# Antibody Fv variants against an allene oxide cyclase barrel-like protein

The target is an allene oxide cyclase barrel-like domain-containing protein from Nocardioidaceae.

Target sequence: MAVMAVGSTGPAQGSGARQAAGSTVRVYSTNTEESFVDVANDGPGLGDMFVFRSNLARGGHRVGHTGVVCTITSAHHDESQCLGSAKINGQGELTIQGLIAGNPKSFSFAITGGTGAYEGAQGTLTVYEVSNKVERLTFTITH

Starting Fv (heavy chain H: and light chain L:, each numbered sequentially): VH: QVQLVQSGAEVKKPGASVKVSCKAFGYSFLTHKIHWVRQAPGQGLEWVGWINPYFEKTNYAQKFQGRVTMTRDTSISTAYMELSRLRSDDTAVYYCARHDGSSNRLDIWGQGTMVTVSS VL: DIQMTQSPSSVSASVGDRVTIACRASESIESYLNWYQQRPGKAPQLLIYAADRLQSGVPSRFSGSGSGTDFTLTINSLQPEDFATYYCQQHLKGIVTFGGGTKLEIK

The predicted pose of the binder on its target:
């Protein structure tokens, strides 16, 4: 399961006080904690969870962290439902969710909301595996 | 009982390759990463990399990138580390260790495999 | 990469003494630091995880402290079986780095 991380480059458009508008936030994530929770203690199966925590960076500086849980919803199809939050230092949180199958190099989740500077956020998080330890996260935020 | 059991000692010539095995007992093999750590005679511990056996994903220390390959066989609960283009400074004991992700620690270690590279 | 520096490289002490071993990271690793004991000819064994938490089965004379960049392993009331080499280890950003080790000799 690819590691998710989230952060802010922002504001993505201009400077100073920013109105809610379409914007792009891009950050790089590195896992700090990763666990598989084997609920039945019988190996991977339905209802088991992948649990992740990551640090977010931009320009070599830590700008936040994430927490993500992916629950196996089909063992036969190798599919999981993921829910996550990104806390962006000094700005707020973004929430995301979606399905992921297998271990793709790139995938997308819905942005389901936010707090603080991200209140009312919608759009798409696109995750791209840069290396086995680093992912690039691109939030394409719409109002 | 949870344990990791490694293959026996190897003697190799420079330029050859070596493949060390690490068989898991007493837990579900797919639920934990396996790390590989080496120790040259009289020296400290050096991380080589890890494999996530569920996703078959790996992460290698930069020093070993291009020379190490980590694989696994889920049917026999076994992880492998292969190191190619061996040189005399690859002489070391190679350990596998289980990663307990819930607390981010290496909680169970194999007994070690001595690999000797004779010039 | 994060570099880990241990000091001292070796220490001699008597049974009953209190021994302190230091470990420093080149950048903040928060509390993602573990301590291992390696007796001669044996695989390492985990002592402390998350900087200050004692692994199950480890005697309470061992303790850890620190966060950020500076960490300490303390052994109170040193015992003969504590003769070993001790390593700190960080696990941040998906990579692992060990300190150079501290050899503890009992006199």
């Amino acid at each position: 399961m690819a590691v998710m991380a989230v952060g802010s480059t922002g504001p993505a458009q201009g400077s100073g006080a920013r109105q809610a508008a379409g914007s792009t936030v891009r950050v790089y994530s590195t896992n700090t904690e990763e666990s598989f929770v084997d609920v039945a203690n019988d190996g991977p199966g339905l209802g088991d969870m992948f649990v992740f925590r990551s640090n977010l960076a931009r320009g070599g500086h830590r700008v936040g962290h994430t927490g993500v849980v992916c629950t196996i919803t089909s063992a036969h199809h190798d599919e999981s439902q993921c829910l996550g939050s990104a806390k962006i230092n000094g700005q707020g949180e973004l929430t995301i969710q979606g399905l992921i199958a297998g271990n793709p190099k790139s995938f997308s989740f819905a942005i389901t909301g936010g707090t603080g500077a991200y209140e009312g956020a919608q759009g798409t998080l696109t995750v791209y595996e840069v290396s086995n330890k680093v992912e690039r996260l691109t939030f394409t935020i719409t109002h | 009982q949870v344990q990791l059991v490694q293959s026996g000692a190897e003697v190799k010539k420079p330029g050859a390759s070596v493949k060390v095995s690490c068989k898991a007992f007493g837990y579900s093999f797919l639920t934990h990463k396996i790390h590989w750590v080496r120790q040259a005679p009289g020296q400290g511990l050096e991380w080589v990399g890890w494999i996530n056996p569920y996703f078959e994903k790996t992460n290698y220390a930069q020093k070993f990138q291009g020379r190490v390959t980590m694989t696994r066989d889920t049917s026999i609960s076994t992880a492998y580390m292969e190191l190619s283009r061996l040189r005399s400074d690859d002489t070391a004991v190679y350990y596998c260790a289980r990663h307990d992700g819930s607390s981010n620690r290496l909680d169970i270690w194999g007994q070690g495999t001595m690999v000797t590279v004779s010039s | 990469d994060i570099q880990m520096t241990q000091s001292p490289s070796s220490v001699s002490a008597s049974v009953g003494d209190r021994v302190t071993i230091a470990c420093r990271a080149s950048e903040s690793i928060e509390s993602y630091l573990n301590w291992y004991q390696q007796r001669p000819g044996k695989a390492p064994q985990l002592l402390i995880y998350a900087a200050d938490r004692l692994q199950s089965g480890v005697p309470s004379r061992f303790s850890g402290s620190g966060s950020g960049t500076d960490f300490t392993l303390t052994i109170n009331s040193l015992q003969p079986e504590d003769f070993a080499t001790y390593y700190c280890q960080q696990h941040l950003k998906g990579i692992v780095t060990f300190g150079g080790g501290t050899k503890l000799e009992i006199k």

All structures and outcomes here are computed predictions, untested by experiment.

## Step 1: H:Asn52Asp and H:Phe55Ile

In CDR-H2, H:Asn52 hydrogen-bonds to target Glu34, and H:Phe55 rests against target Met1, Phe50 and Asn103. Replacing them with aspartate and isoleucine is predicted to weaken binding greatly. The variant cannot be placed reliably on the target. Repulsion from Glu34 and lost aromatic packing are both plausible causes.

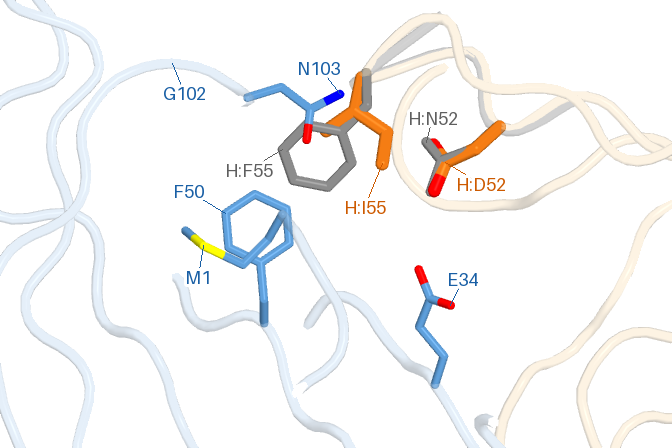
H:Asn52Asp and H:Phe55Ile overlaid on the parent pose, with old side chains gray, new ones orange, and target Met1, Glu34, Phe50, Gly102 and Asn103 blue. Throughout, dashed lines are the polar contacts of just the one model drawn; the text follows the consensus of the predictions, so the two can differ.

## Step 2: H:Ser102Thr

H:Ser102 in CDR-H3 grazes target Ser35. With threonine here, the variant comes out about level, and the parent sequence is kept. The new residue brushes target Glu33, while L:Ile95 settles against target Lys133. The added methyl group apparently finds little to do.

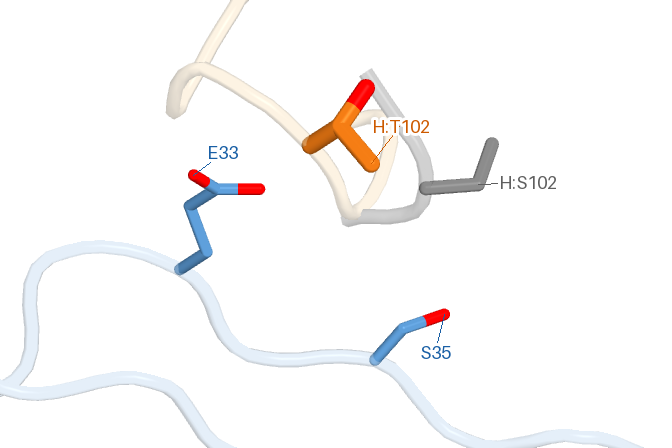
H:Ser102Thr with target Glu33 and Ser35.

## Step 3: H:Leu30His and H:Thr58Tyr

H:Leu30 in CDR-H1 lies against target Pro44, and H:Thr58 in CDR-H2 hydrogen-bonds through its backbone to target Asn132. The double substitution underperforms badly in silico, leaving the binding mode uncertain. Polar histidine may suit the proline ring less well than leucine, or the bulky tyrosine may displace the backbone.

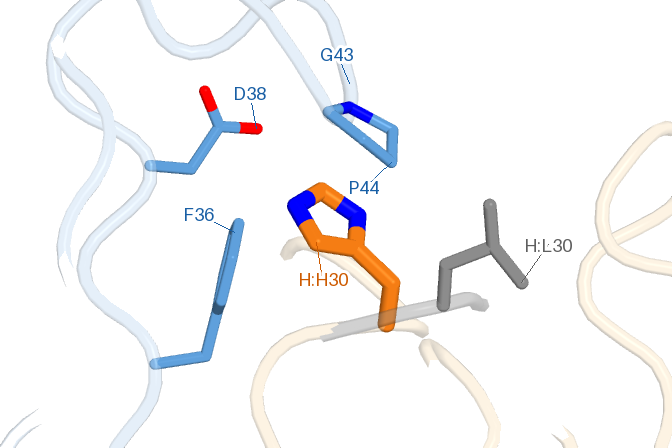
H:Leu30His with target Phe36, Asp38, Gly43 and Pro44.

## Step 4: H:Lys57Phe

H:Lys57 in CDR-H2 forms a salt bridge with target Glu129. Phenylalanine in its place is expected to reduce affinity sharply. No dependable complex emerges, but an uncharged ring cannot form that bridge, which suggests that the charge pair helps anchor the loop.

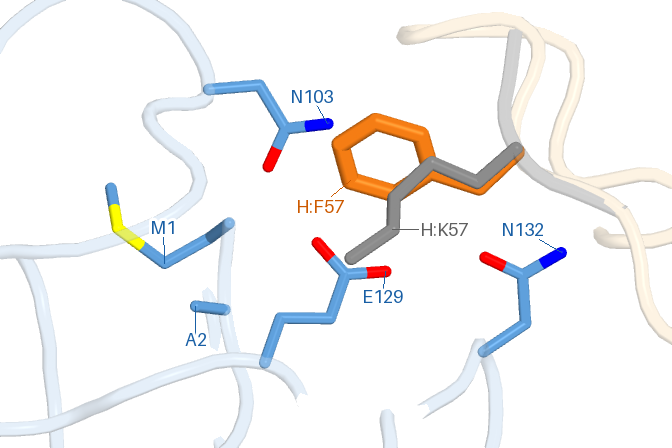
H:Lys57Phe overlaid on the parent pose, with target Asn103, Glu129 and Asn132.

## Step 5: L:Lys93Glu

L:Lys93 in CDR-L3 makes only glancing contact with target Thr30, Asn31 and Lys133. Reversing its charge is predicted to strengthen binding greatly, and this variant becomes the parent sequence. The glutamate packs against Thr30 and hydrogen-bonds to target Asn55, while L:Ile95 gains contact with Lys133. The benefit may come from these contacts or from relieving repulsion between the lysines.

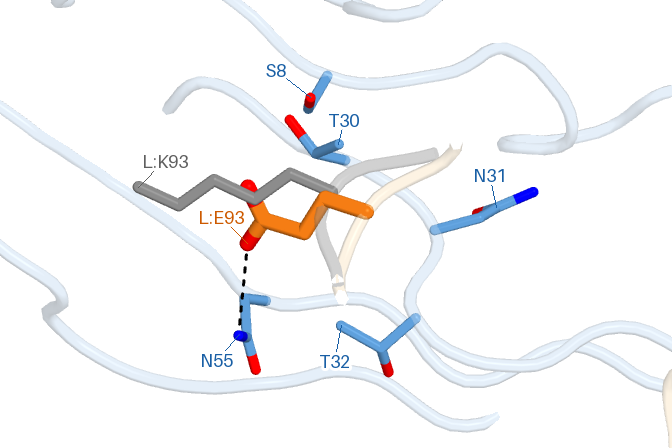
L:Lys93Glu with target Thr30, Asn31, Thr32 and Asn55.

## Step 6: L:Glu93Asp

Aspartate shortens the side chain that reaches target Thr30 and Asn55. Predicted binding is essentially unchanged, and glutamate stays. L:Asp93 only skims target Thr30 and Lys133, and both the Asn55 hydrogen bond and the packing of L:Ile95 disappear. Since these losses cost so little, charge probably matters more here than the exact contacts.

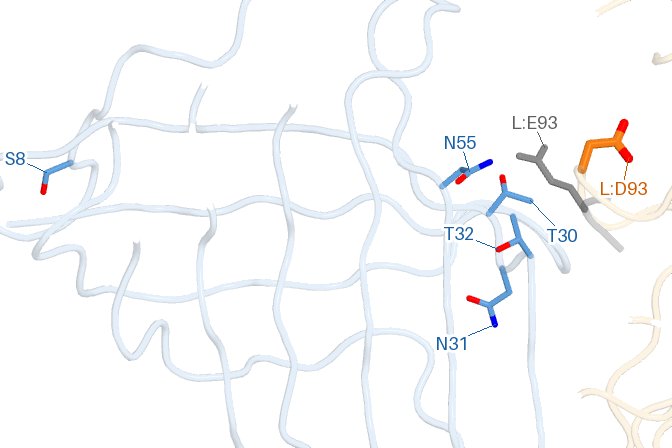
L:Glu93Asp with target Thr30, Asn31, Thr32 and Asn55.

## Step 7: H:Ser103Arg and L:Ile95Asp

H:Ser103 in CDR-H3 has no persistent partner on the target, whereas L:Ile95 in CDR-L3 leans on target Lys133. Together the substitutions come out ahead in the prediction, and both enter the parent sequence.

L:Asp95 keeps the packing and adds a salt bridge to Lys133, while H:Arg103 remains unengaged. Elsewhere, H:Thr31 gains contact with target Pro44, and L:Glu30 loses a hydrogen bond to target Asn55. The new charge pair is the likeliest explanation, although neither substitution is tested alone.

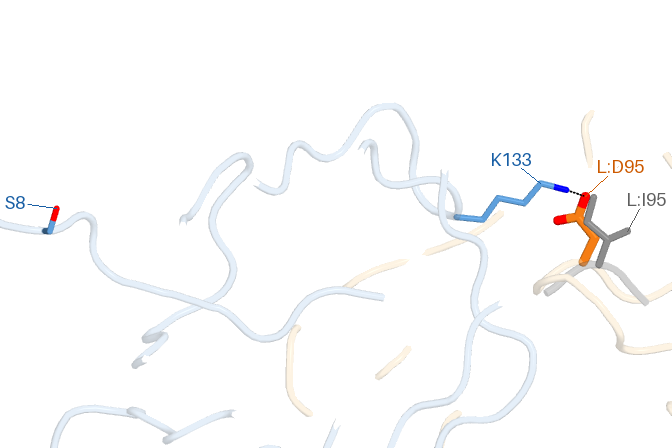
L:Ile95Asp with target Ser8 and Lys133.

## Step 8: H:Phe55Gly and L:Gly94His

H:Phe55 sits against target Phe50 and Asn103, and L:Gly94 in CDR-L3 lightly touches target Asn31. Changing both puts the variant far behind in the prediction. H:Gly55 has no lasting contact, L:His94 merely brushes target Asn31 and Glu34, and H:Lys57 loses its salt bridge. Removing the ring may loosen CDR-H2, consistent with step 1, though CDR-L3 may also need its flexible glycine.

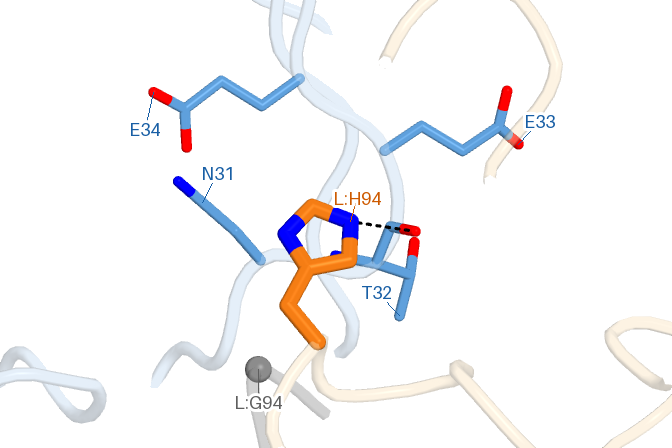
L:Gly94His with target Asn31, Thr32, Glu33 and Glu34.

## Step 9: H:Thr31Ser and L:Glu30Ser

H:Thr31 in CDR-H1 nestles against target Phe36, Asp38 and Pro44, while L:Glu30 in CDR-L1 forms a salt bridge with target Arg62. Serine at both positions is expected to reduce affinity severely. H:Ser31 retains only Phe36, L:Ser30 disengages, and L:Tyr32 loses its packing against target Thr32. The missing methyl group and the missing charge may both contribute.

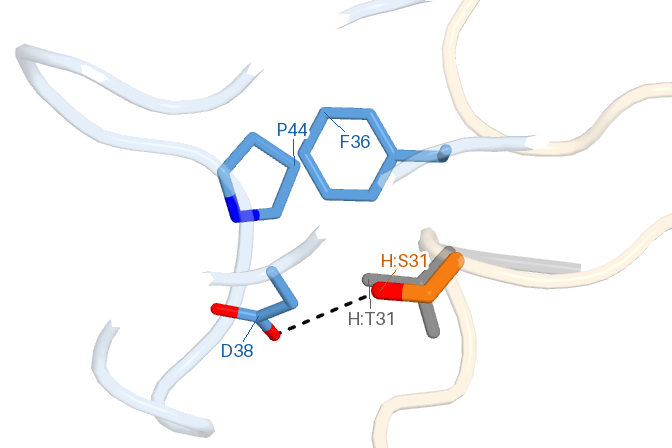
H:Thr31Ser with target Phe36, Asp38 and Pro44.

## Step 10: H:Thr31Arg and L:Leu92Tyr

Larger residues replace H:Thr31, on that same patch, and L:Leu92 in CDR-L3, which grazes target Asn31, Thr32 and Asn55. The pair underperforms in silico. L:Tyr92 packs against Thr32 and hydrogen-bonds to target Asn55 and Arg62, but H:Arg31 loses target Pro44 while keeping Phe36 and Asp38. A poorer fit of the long arginine may outweigh the tyrosine's added contacts.

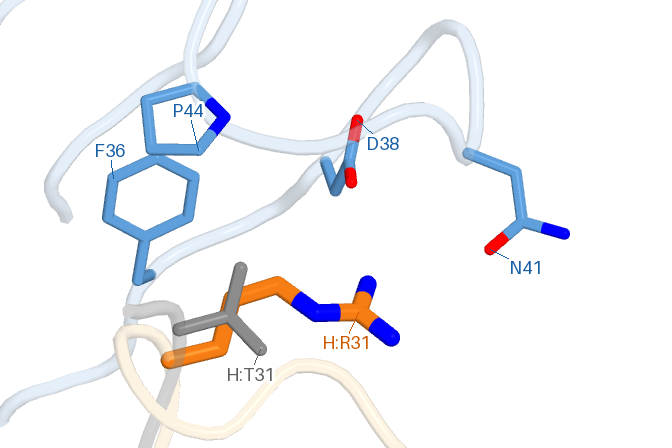
H:Thr31Arg with target Phe36, Asp38, Asn41 and Pro44.

## Step 11: H:Thr31Ser and H:Asn59Asp

Serine again replaces H:Thr31, now alongside aspartate at H:Asn59, a CDR-H2 residue with no stable target contact in the parent sequence. This combination is predicted to weaken binding. H:Ser31 again loses target Asp38 and Pro44. H:Asp59 hardly reaches target Lys133, and L:Asp95 stops packing against that lysine. The recurring loss points to threonine's methyl group, though disturbance around Lys133 could also be responsible.

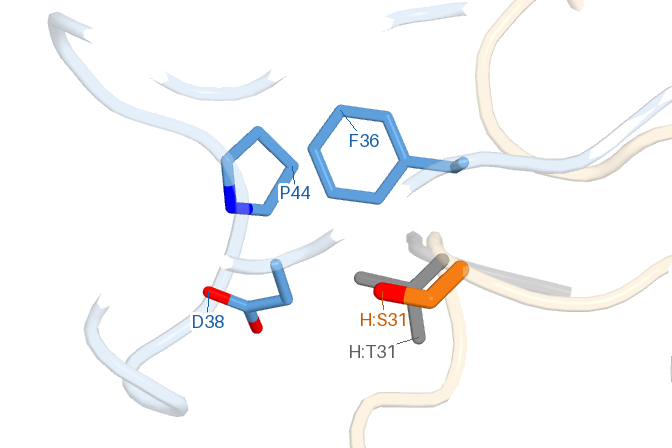
H:Thr31Ser beside target Phe36, Asp38 and Pro44.

## Step 12: H:Asn104Arg

H:Asn104 in CDR-H3 hydrogen-bonds to the backbone of target Thr32. Arginine here comes out far behind in the prediction. It keeps that bond, packs against target Thr32 and Glu33, and even forms a salt bridge with Glu33. However, H:Thr31 loses target Asp38 and Pro44, and H:Ser102 loses its backbone hydrogen bond to target Ser35. Accommodating the larger side chain probably shifts the heavy-chain loops.

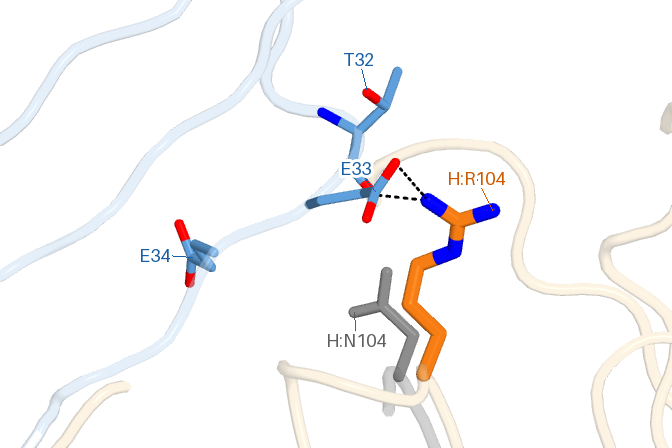
H:Asn104Arg with target Thr32, Glu33 and Glu34.

## Step 13: H:Lys57Asn and H:Gly101Tyr

H:Lys57 pairs with target Glu129 and lies along Asn132, while H:Gly101 in CDR-H3 skims target Glu34 and Ser35. With asparagine and tyrosine substituted, the variant underperforms heavily in silico and has no trustworthy placement. Losing the lysine's charge could suffice, as step 4 suggests, and tyrosine may also crowd the target strand.

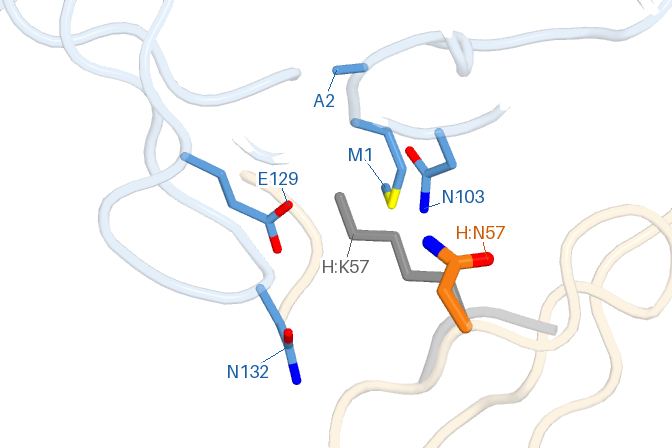
H:Lys57Asn overlaid on the parent pose, with target Asn103, Glu129 and Asn132.

## Step 14: H:Ser28Leu and H:Asn104Asp

H:Ser28 in CDR-H1 brushes target Asp38, Gly43 and Pro44, and H:Asn104 bonds to the target backbone at Thr32. These substitutions are expected to reduce affinity. H:Leu28 packs against Gly43 and H:Lys57 gains a hydrogen bond to the backbone of target Asn132, but H:Asp104 gives up its bond and sits near the like-charged target Glu33. H:Thr31 also loses Asp38 and Pro44, and H:Tyr54 its hydrogen bond to target Asp78. Repulsion is a likely cause, though leucine may also displace CDR-H1.

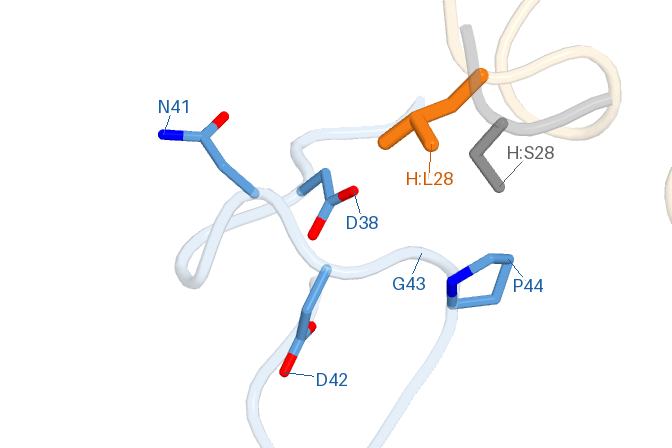
H:Ser28Leu with target Asp38, Gly43 and Pro44.

## Step 15: H:Tyr54Asn

H:Tyr54 in CDR-H2 packs against target Pro44 and Phe50 and hydrogen-bonds to Asp78. Asparagine is predicted to weaken binding greatly. It scarcely reaches Pro44 and Phe50, the Asp78 bond disappears, and H:Thr31 loses Pro44. The site appears to need a large ring that covers the hydrophobic surface, perhaps helped by a hydroxyl at its tip.

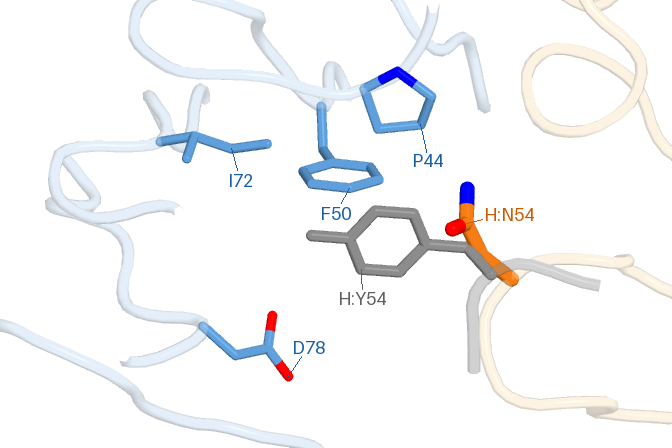
H:Tyr54Asn with target Pro44, Phe50, Ile72 and Asp78.

## Final design: H:Ser103Arg, L:Lys93Glu and L:Ile95Asp

The best design in the series is the variant from step 7. It far outperforms the starting Fv in silico, and its interface is predicted with confidence.

Final sequence: VH: QVQLVQSGAEVKKPGASVKVSCKAFGYSFLTHKIHWVRQAPGQGLEWVGWINPYFEKTNYAQKFQGRVTMTRDTSISTAYMELSRLRSDDTAVYYCARHDGSRNRLDIWGQGTMVTVSS VL: DIQMTQSPSSVSASVGDRVTIACRASESIESYLNWYQQRPGKAPQLLIYAADRLQSGVPSRFSGSGSGTDFTLTINSLQPEDFATYYCQQHLEGDVTFGGGTKLEIK

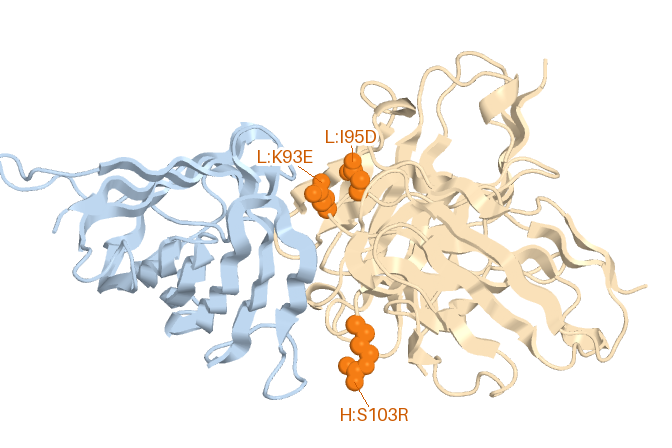
The final complex, with the target pale blue, the binder pale orange, and H:Ser103Arg, L:Lys93Glu and L:Ile95Asp as orange spheres.

## What this target wants from a binder

The predictions favor an acidic CDR-L3 near target Lys133. Either glutamate or aspartate serves at L:93, and aspartate at L:95 is favored in combination with H:Arg103. They also favor H:Lys57 opposite target Glu129. Salt bridges from H:Lys33 to target Glu34 and from L:Glu30 to target Arg62 extend this charge matching, though neither is tested in isolation.

Around target Phe36, Pro44 and Phe50, the predictions favor aromatic and compact hydrophobic packing. The evidence is clearest for H:Tyr54, while support for H:Phe55, H:Leu30 and H:Thr31 comes from paired substitutions. Along target Thr32 to Ser35, neutral hydrogen-bonding residues carry the modelled interface: H:Asn104, H:Ser102 and L:Tyr32.

The predictions argue against lysine at L:93, an uncharged residue at H:57, a small side chain at H:54, and arginine or probably aspartate at H:104. They also caution against gaining local contacts at the expense of packing in neighboring loops.